Mutating a minibinder against a Peptoniphilus hydrolase

The surface that this binder covers lies toward the C-terminal end of an alpha/beta hydrolase domain protein from Peptoniphilus. It consists of an exposed beta strand, the loops at either end of it and neighbouring helices. The binder, a 67-residue miniprotein, lays its third strand alongside the target's strand and rests its second helix beside them. All structures and binding effects described here are inferred by computation, and none has been observed in an experiment.

Target sequence: MKEIENKKLKGDKILINYVDEGSGTTLLFLHGNLVSHHYFKKEILEFKDRYRVVAPDTRGHGQSSFGSGPVNLDTLSDDLHMLIKSLGLKDIVLIGHSDGANIALKYLTKYDDVIGAVSLSGNISPKGLFRIPYLFFEMRRKITHFLGRFNKKYMERSILLSLITESQNISMEDLKKIKVPVLYIVGSKDIIDIDHTNKMVANTPKGSLYVAKGVGHHVLKNYLPAEKLIEEFVNTLIKK

Starting binder sequence: MSIDLDDDEALERLIRRRLRSRGSTTRVRRDPDGRFVIGDGSLTVVPAEDESAEEFVRRLVALALAA

The predicted pose of the binder on its target:
């Protein structure tokens, strides 16, 4: 098995770990809460032969530093912009799962240098989660916040969990500003309320929605056709 | 030739023709909100105001064939 090389980008008081393999249209993968680019290992290995695949560890995750200043979707989208500009990336499709999908959506409301995005189980408000999953994440956040009084790593984890439970600062009106196609994919058994997803799609000008029946939060892991659907979506974005 | 996104019947005919020419019999219908629903309903596609009918149909057909 060929090993994927970790690379580092040093920014202003931040160190971002990423992988960068292959060539051509850039597929930029954005992982969810408390994981790393390793979430996309299968996709990176499969797609690198046909595309340029880039997958950062977002701030405070994997081998990336936590940095200083506020940690929210604005900061995370600006980290992504720094990476995109520093690497000179072109013809970019953002592919985000969970928090990574939310970063991608926030990015699209602020910047216009990508050609499309895939949102896997994304949301723009904590109210988009079903009540019980929300309560479990908020309980985890509170416990880690309390433990953070004794250990700064727990405080940092609490801040990362707040990306789930606090406002993403993205409105339905913000989605109307998105100028590129967005493919939304959710499982029918997801922790994201389908009514919330339907509203996001309805407010996205070039939106598409695919609901994977019988599948939970981890569509790429548990729904084999998802990868083909993503690739066909990417192909609709490539210049003809 | 140009087809207006507001001419739902013309769009549906074009979509069905393009799917059929690719060997697909996937059904296409609209929901009460005017969105295009494909096959068993798993795929929904929304046209944009600044998207030409040809751009929309190309996008829809590609996703429908992949689904």
């Amino acid at each position: 098995m060929k090993e994927i090389e970790n690379k580092k980008l040093k920014g202003d008081k931040i160190l971002i770990n990423y992988v960068d393999e292959g060539s051509g249209t850039t597929l930029l993968f954005l992982h969810g809460n408390l994981v790393s680019h390793h979430y996309f290992k299968k996709e990176i290995l499969e797609f690198k032969d046909r595309y340029r695949v880039v997958a950062p560890d977002t701030r405070g995750h994997g081998q990336s530093s936590f940095g200083s200043g506020p940690v929210n979707l604005d900061t995370l989208s600006d980290d992504l912009h720094m990476l995109i500009k520093s690497l000179g990336l072109k013809d970019i499709v953002l592919i985000g799962h969970s928090d990574g999908a939310n970063i991608a959506l926030k990015y699209l409301t602020k910047y216009d240098d990508v050609i499309g995005a895939v949102s896997l189980s994304g949301n723009i408000s904590p109210k988009g989660l079903f009540r019980i999953p929300y309560l479990f994440f908020e309980m985890r956040r509170k416990i880690t916040h309390f433990l953070g009084r004794f250990n700064k790593k727990y405080m940092e984890r609490s801040i990362l969990l707040s990306l789930i439970t606090e406002s993403q600062n993205i409105s339905m009106e913000d989605l109307k500003k998105i100028k590129v196609p967005v493919l939304y994919i959710v499982g029918s058994k997801d922790i994201i309320d389908i009514d919330h997803t339907n509203k996001m799609v309805a407010n996205t000008p070039k939106g598409s929605l695919y609901v994977a029946k019988g599948v939970g939060h981890h569509v790429l892991k548990n729904y084999l056709p998802a990868e083909k659907l993503i690739e066909e979506f990417v192909n609709t974005l490539i210049k003809k | 030739m140009s087809i207006d996104l507001d001419d739902d019947e013309a769009l549906e005919r074009l979509i069905r023709r393009r799917l059929r020419s690719r060997g697909s019999t996937t059904r296409v219908r609209r929901d009460p909100d005017g969105r295009f629903v494909i096959g068993d309903g798993s795929l929904t596609v929304v046209p944009a105001e600044d998207e030409s009918a040809e751009e929309f149909v190309r996008r829809l057909v590609a996703l429908a064939l992949a689904a």

Each step makes one mutation in the working design, meaning the best binder so far, and compares the result with it.

Modelled with the target, the threonine 44 to serine variant associates about as readily as the working design. Thr44, on the binder's third strand, hydrogen bonds backbone to backbone with the target's Leu209. Serine keeps that bond, which suggests that threonine's extra methyl group matters little. The binder's Arg35 also gains a hydrogen bond to the target's Asn198, without evident benefit. Thr44 stays.

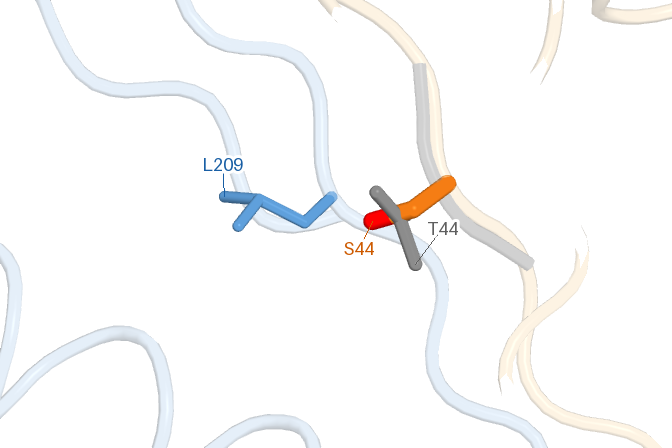
Threonine 44 to serine near the target's Leu209, with the old side chain gray, the new one orange and target residues blue, as in all the close-ups. In every panel, a dashed line is a polar contact in that particular model; the text follows the consensus of the predictions, so the two can differ.

Given aspartate 40 to glutamine, the variant is expected to fall short of the working design in binding. From a binder loop, Asp40 forms a salt bridge with the target's Lys213. Glutamine is longer and uncharged, and the variant cannot be placed reliably on the target. Losing the charge pair is the likely cause, and Asp40 is kept.

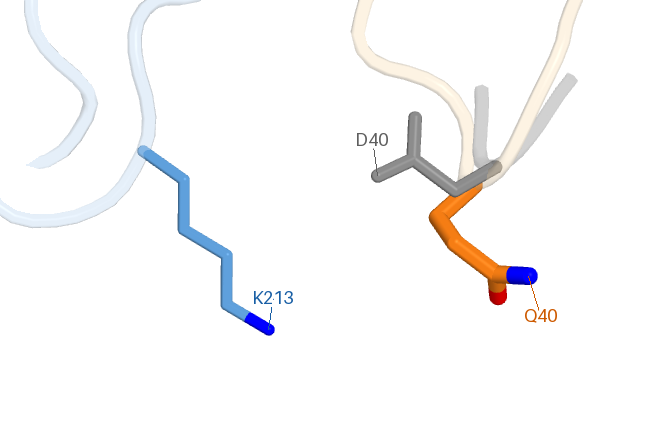
Aspartate 40 to glutamine, with the target's Lys213.

If we introduce threonine 44 to phenylalanine, the prediction is looser binding. The backbone bond to the target's Leu209 needs no particular side chain, yet with this one the complex becomes uncertain. Since serine is tolerated, a reasonable inference is that the ring is too bulky for the paired strands. The mutation is dropped.

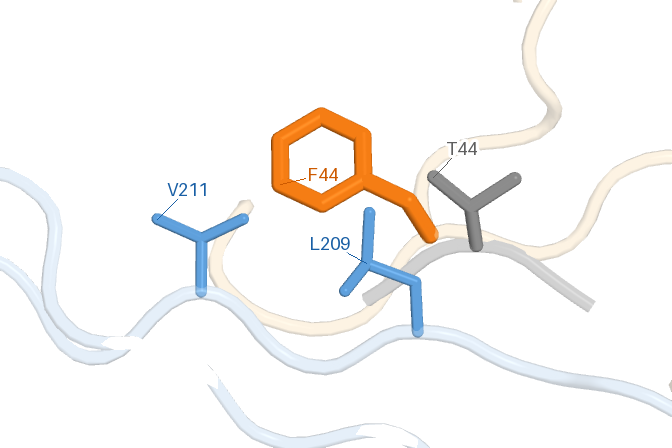
Threonine 44 to phenylalanine, with the target's Leu209 and Val211.

Against the target, the alanine 48 to valine form is predicted to perform far worse than the working design. Ala48, in the loop after the binder's third strand, nestles against the target's Pro205 and Lys206. With valine, no dependable arrangement emerges. A methyl group may be all that fits where these loops meet, so alanine remains.

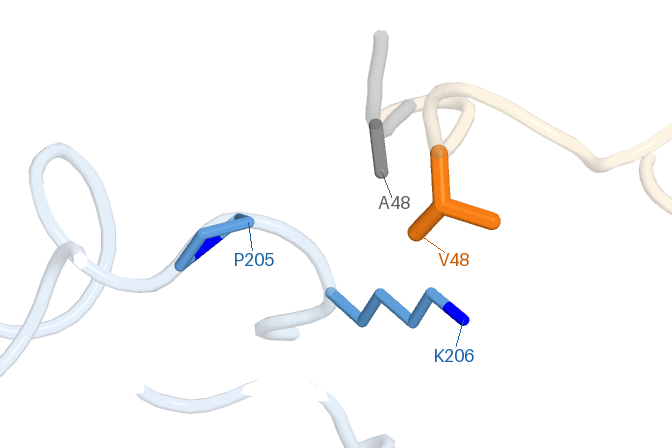
Alanine 48 to valine, with the target's Pro205 and Lys206.

Changing valine 45 to isoleucine probably leaves the binder holding the target less tightly, according to the model. Val45, on the third strand, only grazes the target's Gly207 and Ser208, yet one added carbon leaves the binding position in doubt. Such light contacts do not explain the loss. Val45 is retained.

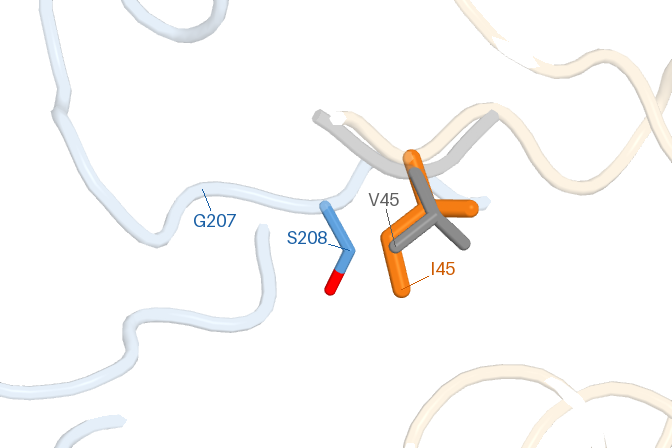
Valine 45 to isoleucine, with the target's Gly207 and Ser208.

In the modelled pairing, the threonine 44 to tryptophan variant associates less readily than the working design. Threonine supports the backbone bond to the target's Leu209, whereas tryptophan yields no trustworthy complex. Both aromatic replacements lose ground while serine holds level, suggesting that this position suits a small side chain, perhaps one with a hydroxyl. Threonine again stays.

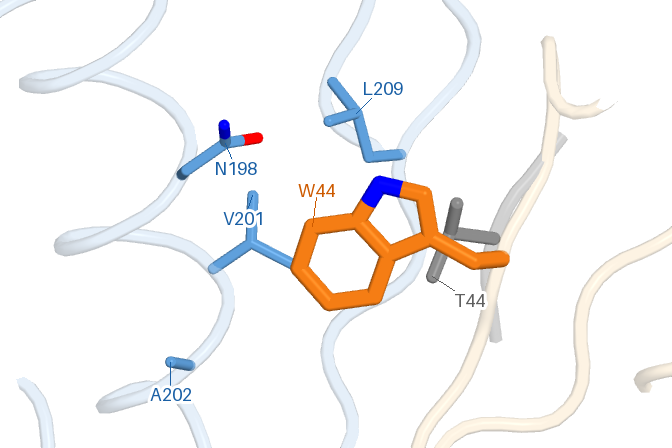
Threonine 44 to tryptophan, with the target's Asn198, Val201, Ala202 and Leu209.

Given arginine 59 to lysine, the variant is expected to roughly equal the working design in binding. Arg59, on the binder's second helix, leans on the target's Lys206 and hydrogen bonds to Ser208. Lysine only brushes those residues and the target's Thr236, but it remains long and positively charged. The hydrogen bond therefore seems dispensable. With nothing gained, arginine is kept.

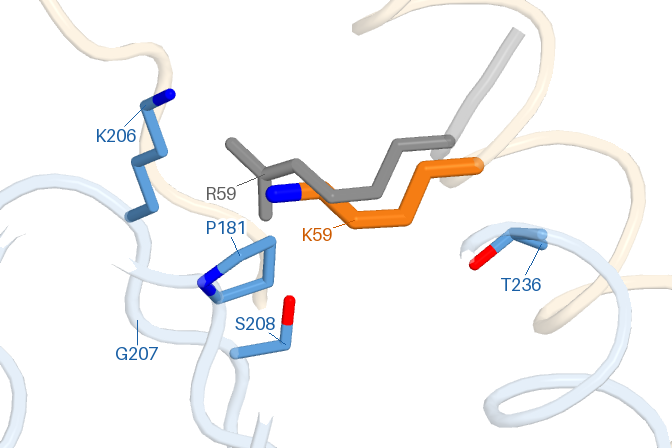
Arginine 59 to lysine, with the target's Pro181, Lys206, Gly207, Ser208 and Thr236.

If we introduce serine 52 to alanine, the model shows tighter binding. Neither side chain makes lasting contact with the target from this binder loop. The differences appear elsewhere: the binder's Glu51 now rests on the target's Lys206, Arg59 on the target's Pro181, and Leu63 on the target's Leu183. Alanine may favor a local shape that seats the loop and the following helix more closely. This variant becomes the working design.

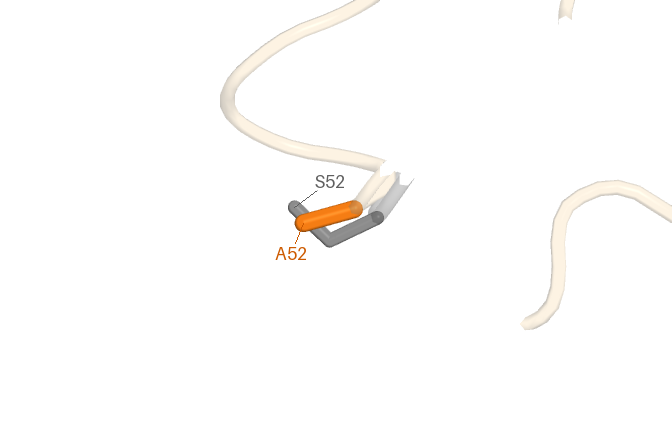
Serine 52 to alanine, with no target residue close enough to be drawn.

Against the target, the arginine 59 to glutamine form is computed to perform far worse than the working design. Arginine now lies against the target's Pro181 and Lys206 and still bonds to Ser208, while the glutamine variant has no convincing placement. Lysine was tolerated before the Ala52 change, so reach, positive charge or both may be what counts, although Arg59 shows no salt bridge to the target. Arginine stays.

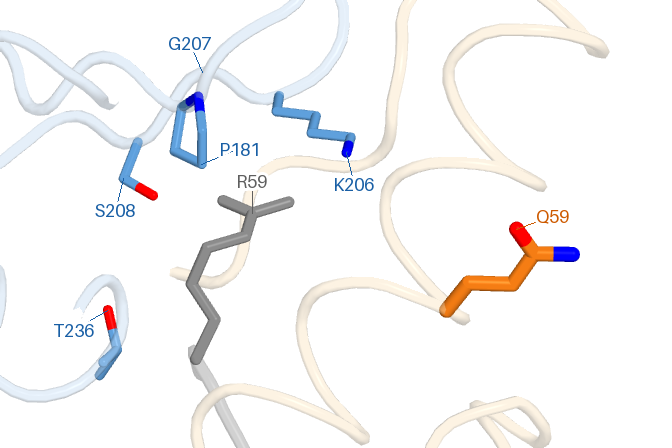
Arginine 59 to glutamine, laid onto the earlier design's pose, with the target's Pro181, Lys206, Gly207, Ser208 and Thr236.

Mutating leucine 43 to phenylalanine probably leaves the binder with a far weaker predicted grip. Leu43, on the third strand, presses against the target's Tyr210. An aromatic partner for tyrosine sounds attractive, but the resulting complex is unreliable. The broad, rigid ring may not fit the space that leucine fills, and the mutation is set aside.

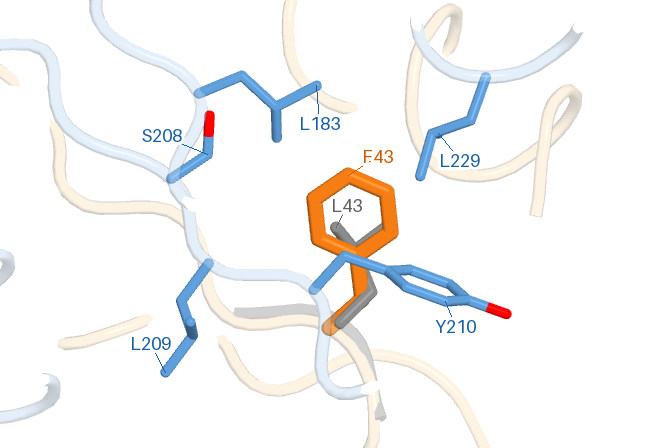
Leucine 43 to phenylalanine, with the target's Leu183, Ser208, Leu209, Tyr210 and Leu229.

Computed together with the target, the glutamate 51 to lysine variant associates far less readily than the working design. Glu51, in a binder loop, lies against the target's Lys206. Reversing its charge would bring like charges together, and that repulsion plausibly explains why the variant finds no secure position. Glu51 is kept.

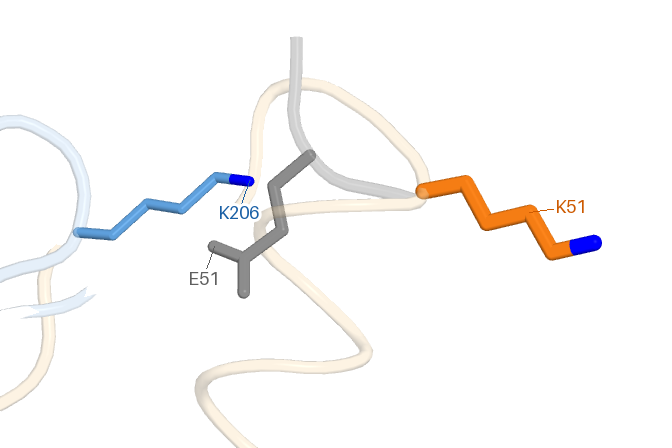
Glutamate 51 to lysine, laid onto the earlier design's pose, with the target's Lys206.

Given alanine 66 to aspartate, the variant is expected to fall far short of the working design in binding. Ala66, near the end of the second helix, tucks against the target's Lys228, Leu229 and Glu232. With aspartate the placement becomes doubtful. Although the lysine could offer a charge partner, crowding a carboxylate against leucine and glutamate likely costs more. Alanine remains.

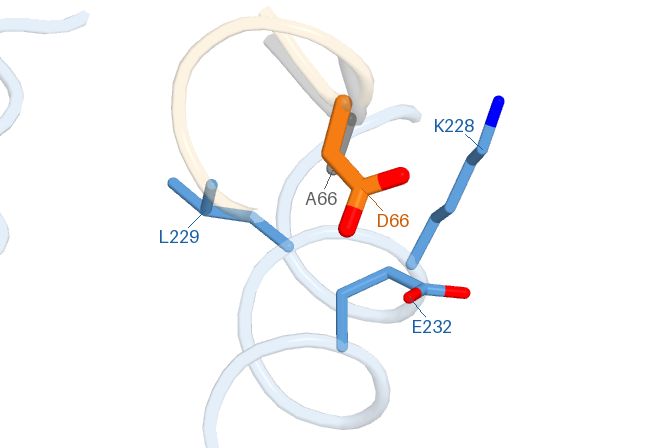
Alanine 66 to aspartate, laid onto the earlier design's pose, with the target's Lys228, Leu229 and Glu232.

If we introduce valine 46 to asparagine, the prediction is much tighter binding. Val46, on the third strand, touches the target's Gly207 and pairs with its backbone. Asparagine preserves both interactions and adds hydrogen bonds to the backbone of the target's Val201 and Thr204. Its amide can satisfy polar groups that valine cannot, which likely accounts for the gain. Meanwhile the binder's Arg59 trades its contacts with the target's Lys206 and Ser208 for one with Phe233, another sign that the Ser208 bond is optional. Asn46 joins Ala52 in the working design.

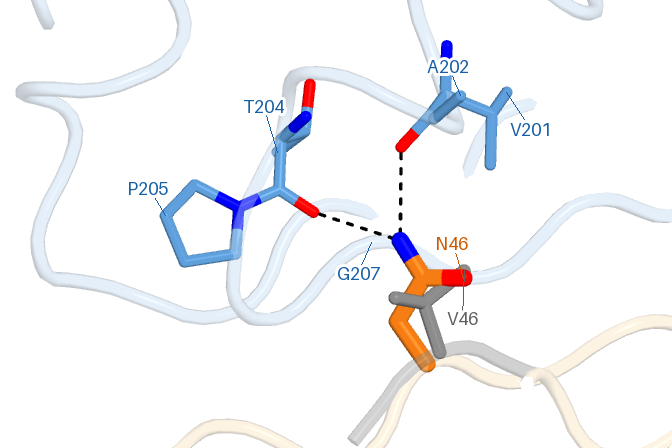
Valine 46 to asparagine, with the target's Val201, Ala202, Thr204, Pro205 and Gly207.

Against the target, the proline 47 to lysine form is predicted to perform better than the working design. Both residues, just past the binder's third strand, merely skim the target's Pro205. Next door, however, the binder's Ala48 gains a backbone hydrogen bond to Pro205, and Arg59 recovers its contact with the target's Lys206 and its bond to Ser208. Removing proline's ring may free the backbone to align better, so the benefit need not come from lysine's charge. Lys47 is carried forward.

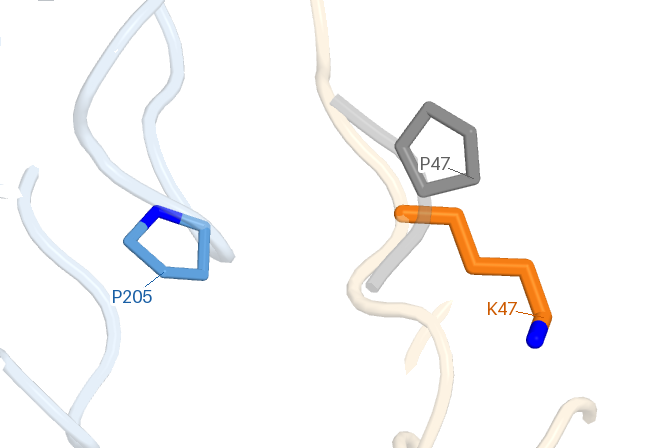
Proline 47 to lysine, with the target's Pro205.

Swapping leucine 63 to isoleucine probably leaves the binder attached less tightly in the model. From the second helix, Leu63 sits against a hydrophobic patch formed by the target's Leu183, Leu229 and Phe233. Isoleucine branches closer to the backbone and makes only glancing contact with these residues and Ser208. The binder's Val45 settles against the target's Ser208, and Arg59 bonds to the backbone of the target's Lys206, but these additions apparently cannot offset the poorer fit. Leucine stays.

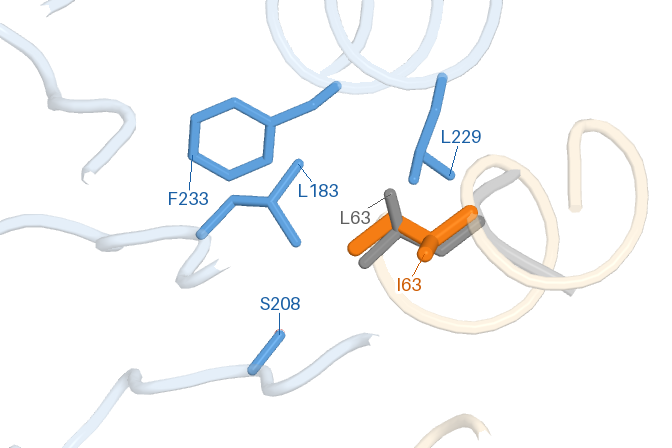
Leucine 63 to isoleucine, with the target's Leu183, Ser208, Leu229 and Phe233.

Modelled with the target, the valine 45 to asparagine variant associates far less readily than the working design. Valine still has only faint contact with the target's Gly207 and Ser208, and asparagine gives no credible complex. Since isoleucine also lost ground, valine's particular size and hydrophobicity may help support the binder's strand, though the target contacts cannot establish this. Val45 is kept.

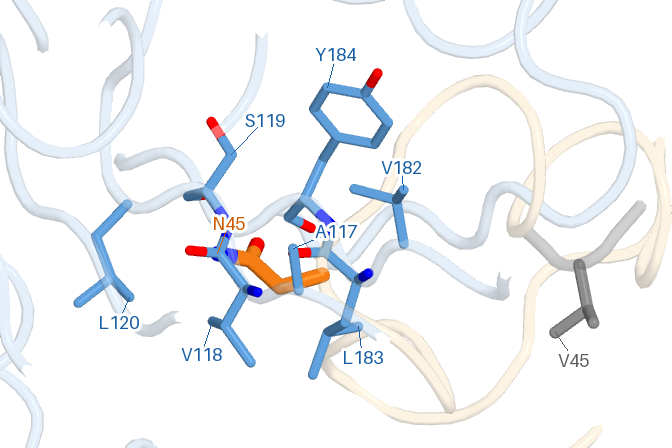
Valine 45 to asparagine, laid onto the earlier design's pose, with the target's Ala117, Val118, Ser119, Leu120, Val182, Leu183 and Tyr184.

The best design overall combines serine 52 to alanine, valine 46 to asparagine and proline 47 to lysine. It is predicted to bind far better than the starting design, and its interface is modelled with confidence.

Final binder sequence: MSIDLDDDEALERLIRRRLRSRGSTTRVRRDPDGRFVIGDGSLTVNKAEDEAAEEFVRRLVALALAA

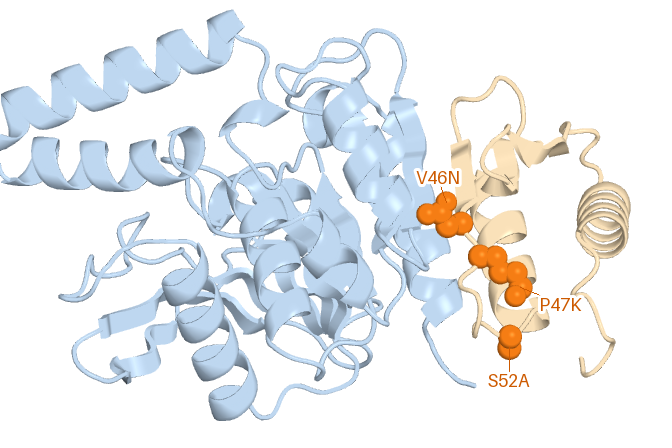
The whole final complex, with the target pale blue, the binder pale orange and the side chains that differ from the start as orange spheres.

For this target, the predictions favor a binder that pairs its backbone with the exposed strand and the loop before it. The binder's Ser42, Thr44, Asn46 and Ala48 bond to the target's Val211, Leu209, Gly207 and Pro205, respectively. Asparagine at 46, which also reaches the backbone of the target's Val201 and Thr204, brings the largest predicted gain. In the following binder loop, lysine is favored over proline at 47 and alanine over serine at 52, apparently through indirect effects.

Around this pairing, the predictions favor acidic binder residues at 40 and 51, facing the target's Lys213 and Lys206, and a long, positive side chain at 59. They favor leucine at 43 against the target's Tyr210, and at 63 against its Leu183, Leu229 and Phe233. Small side chains suit the other close quarters of the binder: threonine or serine at 44, valine at 45, and alanine at 48 and 66. They argue against aromatic rings at 43 and 44, extra bulk at 48, isoleucine at 45 or 63, asparagine at 45, aspartate at 66, and removing or reversing the charges at 40, 51 and 59.